The target was armadillo-like helical domain containing protein 1, from Neobatrachia.

Target sequence: MPGCCWACSLVKNRIIIEEMSAVALQLIKELMSTEVRPALLQGLVALLRPSRKEHFKTKPQILDDPDVPQMTGSLPAFIQQAACAKAIGTLARESTELCEELIQLRVIHHLLFVMGNKEHTESQRQASLAVEYFVSLFPVVEEQVRTTIGDKLFQMLMENAEILYMKLDSVQVEILISNQVNIPGITEVTE

Starting minibinder sequence: SIEEIIKELWKKAKEIVDKKGSKLSEGQIKNLLIVLLHIIYPEDYDIEELEKFLEEVVKELKKEQ

All structures and binding effects here are model predictions, and experiments might show something different.

## Design 1: Lys23 to Tyr

Binder Lys23, in a loop, grazed target Glu19. All told, the Tyr variant was predicted to bind about as well as its parent, the starting design, which was retained. Tyrosine made no steady target contact, suggesting that little had depended on the lysine's marginal one.

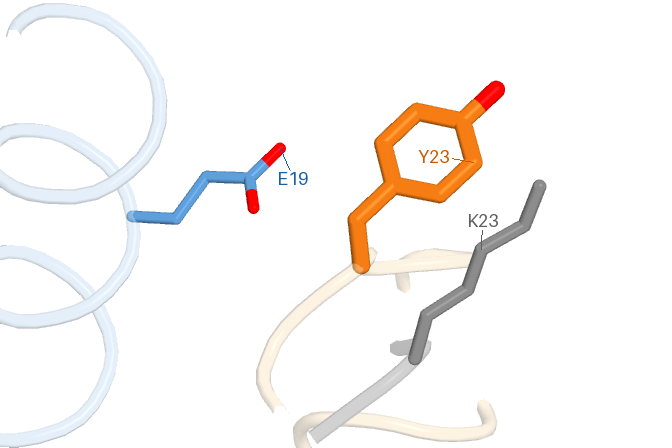
Binder Lys23 to Tyr beside target Glu19, with the old side chain gray, the new one orange and target residues blue. Each close-up shows one of several predicted models, with close polar atoms joined by dashes; the text counts only contacts that most of the models share.

## Design 2: Lys19 to Arg

Binder Lys19, in helix 1, had no steady target contact. Arginine seemed to enhance predicted affinity, and this design became the parent. Arg19 formed a salt bridge with target Glu30, replacing the one from binder Lys12. Binder Leu9, Ile16 and Lys20 also gained packing against target Leu27, Glu30 and Gln26, respectively. Arginine's long reach and broad guanidinium group probably suited the carboxylate and helped seat the helix.

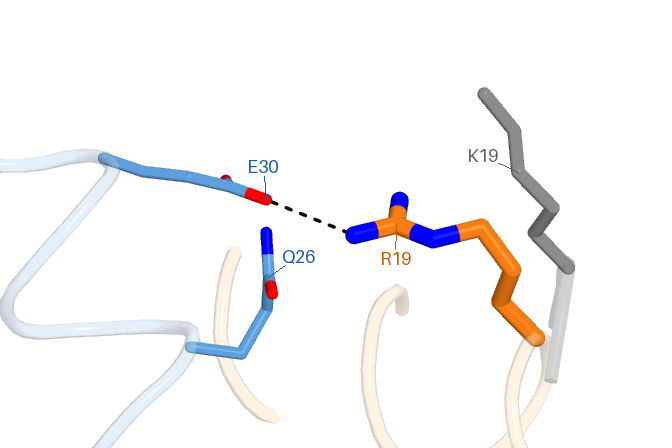
Binder Lys19 to Arg, with target Gln26 and Glu30.

## Design 3: Asn31 to Gln

Binder Asn31, in helix 2, lightly touched target Pro60 and Leu63. Lengthening it to glutamine did not move predicted binding appreciably, and the parent was kept. Gln31 brushed target Met20 and Ile62 instead. Binder Leu32 gained packing on Met20, while binder Lys23 lost a backbone hydrogen bond to target Glu19, changes that may have offset each other.

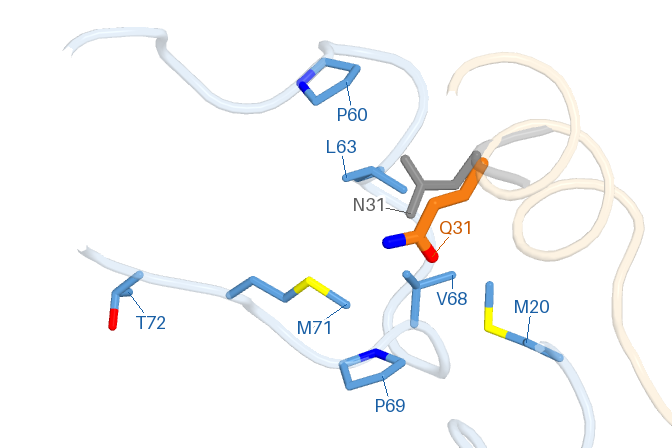
Binder Asn31 to Gln, with target residues including Met20, Pro60 and Leu63.

## Design 4: Ile16 to Gln

Binder Ile16, in helix 1, packed against target Val23, Gln26, Leu27 and Glu30. The Gln variant was predicted to bind far more weakly and was discarded. Gln16 kept only Val23 and Gln26, and the pose shifted. Binder Lys12 and Val17 lost their packing on target Leu27 and Val23, and the Arg19 salt bridge broke. A polar amide was probably a poor replacement for a hydrophobic anchor on this largely nonpolar patch.

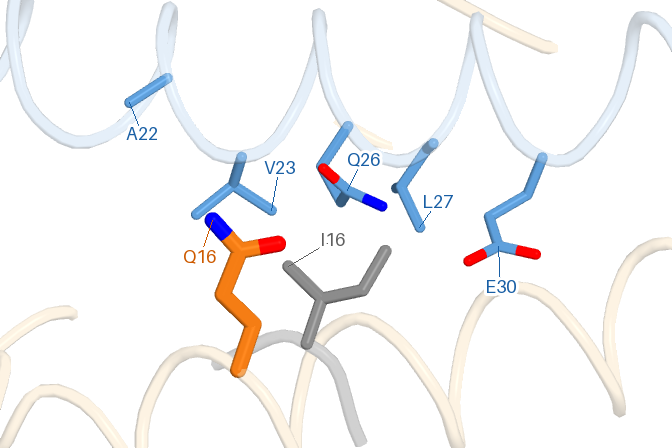
Binder Ile16 to Gln, with target Ala22, Val23, Gln26, Leu27 and Glu30.

## Design 5: Lys20 to Glu

Binder Lys20, in helix 1, rested against target Gln26. Glutamate appeared to diminish predicted affinity and was not carried forward. Glu20 made no steady contact, and target Glu30 switched its salt bridge from binder Arg19 back to Lys12. Binder Leu9 and Ile16 lost their packing on target Leu27 and Glu30, although binder Leu32 gained target Met20. The new negative charge may have competed for neighboring Arg19 or been unfavorable near the target's glutamates.

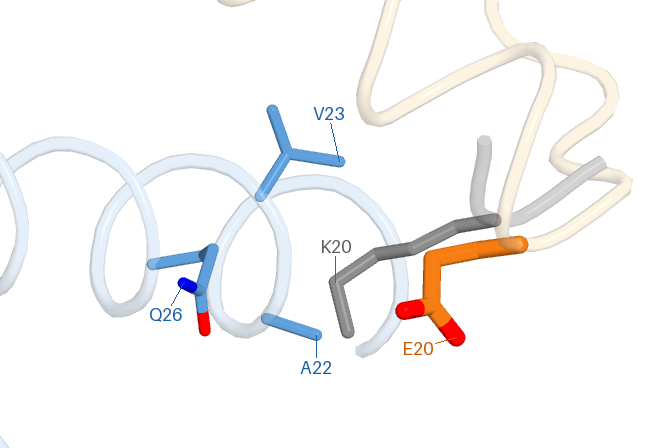
Binder Lys20 to Glu, with target Ala22, Val23 and Gln26.

## Design 6: Ile47 to Val

Binder Ile47, in helix 3, packed on target Phe56. Shortening it to valine made little difference to predicted binding, so the parent stood. Val47 had no steady target contact and the pose shifted, which suggested that the Phe56 contact was dispensable.

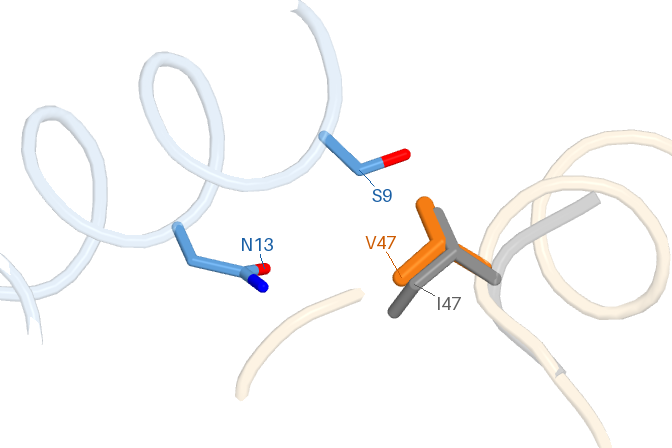
Binder Ile47 to Val, with the old binder laid onto the new pose and target Ser9 and Asn13 drawn.

## Design 7: Gln28 to Glu

Binder Gln28, in helix 2, lay against target Met20 and Val68. Overall, the Glu variant bound more weakly in the prediction and was set aside. Glu28 only skimmed Met20 and no longer packed on Val68. A charged carboxylate may be harder to accommodate than a neutral amide when pressed against nonpolar side chains.

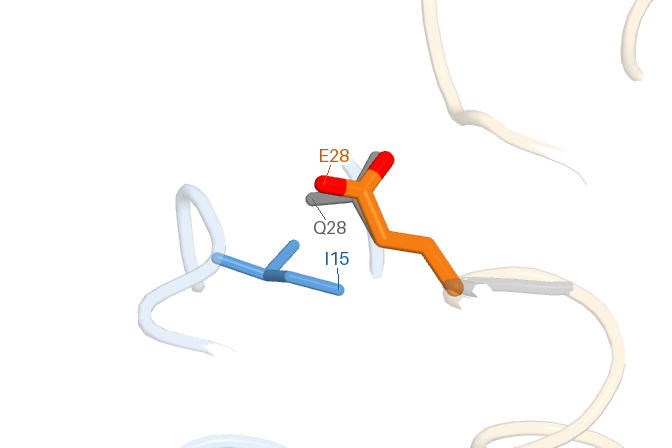
Binder Gln28 to Glu, with the old binder laid onto the new pose and target Ile15 drawn.

## Design 8: Leu9 to Met

Binder Leu9, in helix 1, packed against target Leu27 and Leu31. Methionine seemed to raise predicted affinity, and this design, which retained Arg19, became the parent. Met9 packed on Leu31 alone, while binder Ile5 gained contact with target Glu35. The flexible, unbranched side chain may have let this end of the helix settle more favorably, although the contacts did not fully explain the gain.

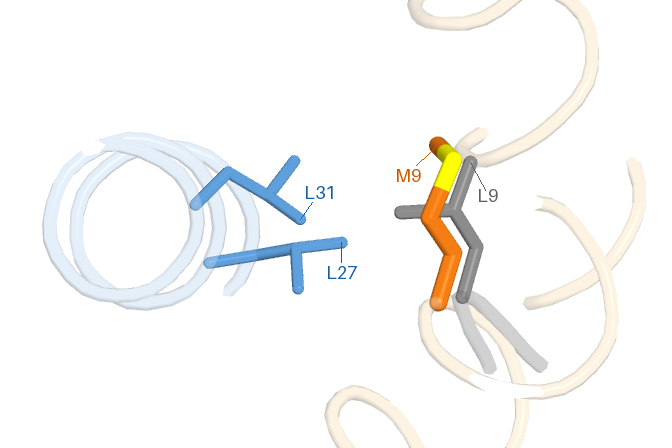
Binder Leu9 to Met, with target Leu27 and Leu31.

## Design 9: Val35 to Thr

Binder Val35, in helix 2, made no steady contact with the target. Threonine did not noticeably alter computed binding and was not adopted. Thr35 just reached target Gln80. The two side chains are similar in shape, and the added hydroxyl apparently found no useful partner.

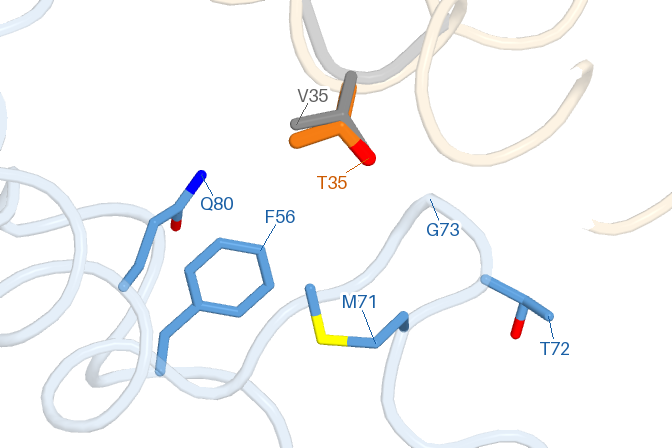
Binder Val35 to Thr, with target residues including Phe56, Met71 and Gln80.

## Design 10: Lys12 to Pro

Binder Lys12, within helix 1, packed on target Leu27. The Pro variant was predicted to bind much more weakly and was rejected. Pro12 made only glancing contact with target Leu27 and Glu30, and binder Ile5, Ile16 and Lys20 lost packing on target Glu35, Glu30 and Gln26, respectively. Proline cannot donate a backbone hydrogen bond and probably distorted the helix, which would account for losses on both sides of the substitution.

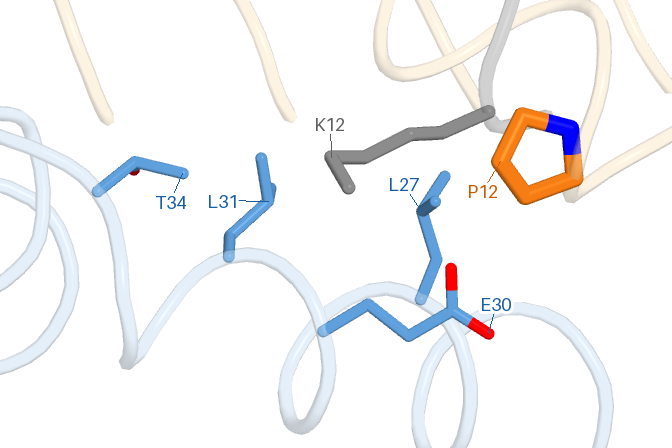
Binder Lys12 to Pro, with target Leu27, Glu30, Leu31 and Thr34.

## Design 11: Leu32 to Ile

Binder Leu32, in helix 2, sat against target Met20, Val23 and Ala24. Isoleucine appeared to leave predicted affinity intact, and the parent was unchanged. Ile32 packed on the same residues, so this nonpolar patch seemed to accept either branching pattern.

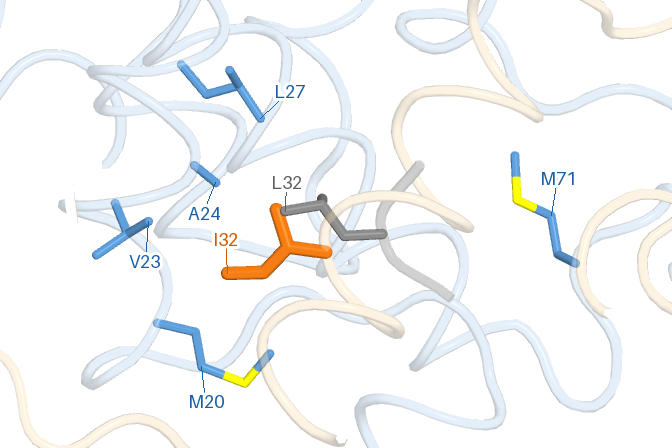
Binder Leu32 to Ile, with target residues including Met20, Val23 and Ala24.

## Design 12: Glu8 to Gln

Binder Glu8, in helix 1, brushed target Thr34. Removing its charge with glutamine had little effect on modelled binding, and the substitution was not kept. Gln8 packed more fully on Thr34, but closer contact with this target loop apparently added little.

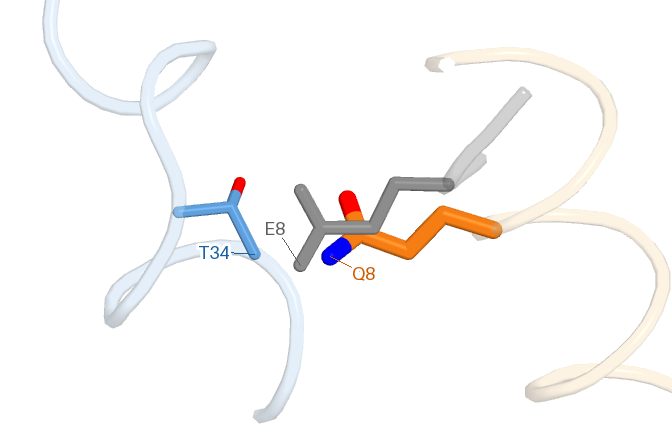
Binder Glu8 to Gln, with target Thr34.

## Design 13: Ile5 to Thr

Binder Ile5, early in helix 1, packed on target Glu35 and Val36. On balance, the Thr variant was predicted to bind much like the parent, which was retained. Thr5 kept Val36 and lost Glu35, while binder Glu8 gained packing on target Thr34. This end of the interface seemed able to rearrange around a smaller, more polar residue.

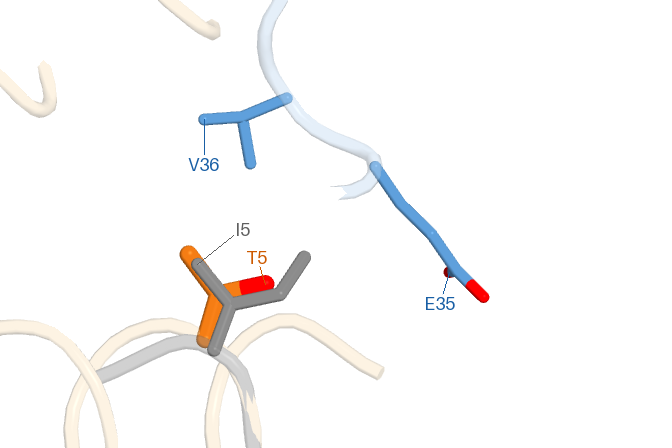
Binder Ile5 to Thr, with target Glu35 and Val36.

## Design 14: Ile16 to Thr

In the parent, binder Ile16 still packed against target Val23, Gln26, Leu27 and Glu30. Threonine seemed to lower predicted affinity and was dropped. Thr16 held only Gln26, and the pose shifted. Threonine shares isoleucine's β-branching but is smaller and polar. Together with the glutamine result, this suggested that the site needed hydrophobic bulk.

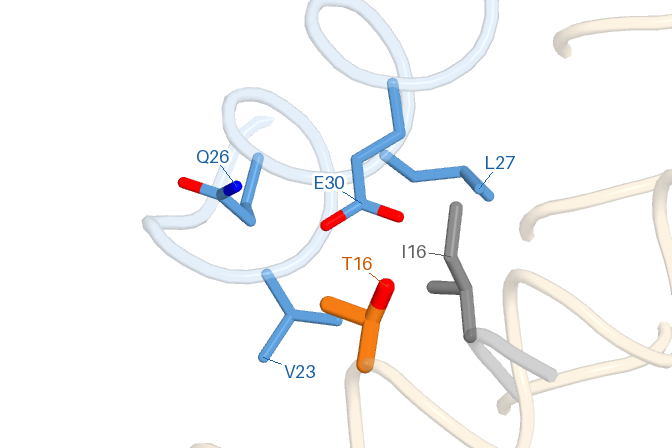
Binder Ile16 to Thr, with target Val23, Gln26, Leu27 and Glu30.

## Design 15: His38 to Leu

Binder His38, in helix 2, had no steady target contact. Leucine did not shift predicted binding appreciably, and the parent stayed. Leu38 was likewise unengaged, so its greater hydrophobicity presumably had no target surface to act on.

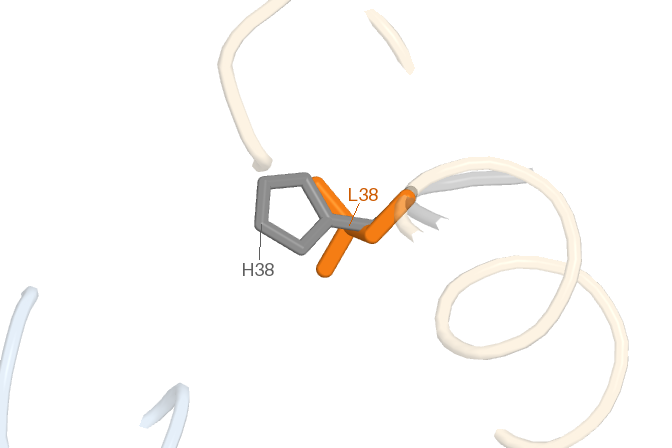
Binder His38 to Leu, with the old binder laid onto the new pose and no target residue close enough to draw.

## Design 16: Gln28 to Glu

This substitution was repeated in the Met9 parent, where binder Gln28 only grazed target Ile16 and Met20. All told, the Glu variant was predicted to bind about the same and was not adopted. Glu28 grazed the same residues. Unlike in design 7, the glutamine had no firm packing to lose, which may explain the different outcomes.

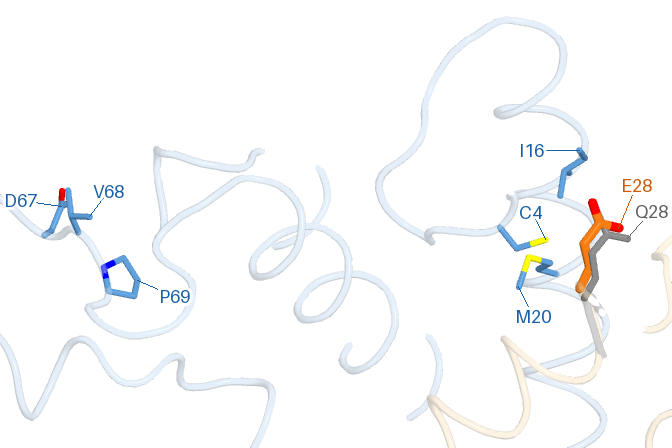
Binder Gln28 to Glu, with target residues including Ile16, Met20 and Val68.

## Final design and target preferences

The best design combined Lys19 to Arg with Leu9 to Met. It was predicted to bind far better than the starting design, with a confidently modelled interface.

Final sequence: SIEEIIKEMWKKAKEIVDRKGSKLSEGQIKNLLIVLLHIIYPEDYDIEELEKFLEEVVKELKKEQ

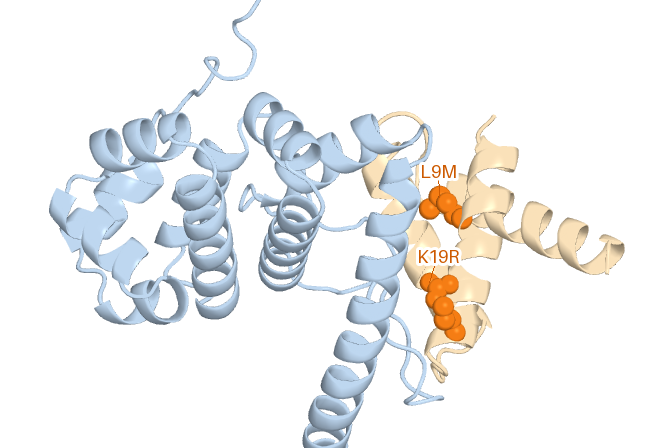
The final complex, with the target pale blue, the binder pale orange and side chains that differ from the start as orange spheres.

The predictions favored hydrophobic packing along the target's helical surface, supported by a salt bridge. In binder helix 1, they favored a bulky nonpolar residue at position 16 against target Val23 and Leu27, methionine over leucine at 9 against target Leu31, and arginine over lysine at 19 to pair with target Glu30. Lysine was preferable to glutamate at 20, beside target Gln26.

Binder position 32 accepted leucine or isoleucine against target Met20, Val23 and Ala24. Binder Val17, Leu24, Leu36, Ile39 and Ile40 extended the nonpolar interface, which reached target Ile28, Val36, Leu40 and Leu47, and binder Ser22 hydrogen-bonded to target Glu19. These residues were never substituted, so their preferences remained untested. Binder positions 5, 8, 23, 31, 35, 38 and 47 tolerated the substitutions tried without a predicted gain.

The predictions argued against polar residues at binder position 16, proline within helix 1, and a negative charge at 20. Glutamate at 28 was neutral at best, and unfavorable where the glutamine had packed against the target.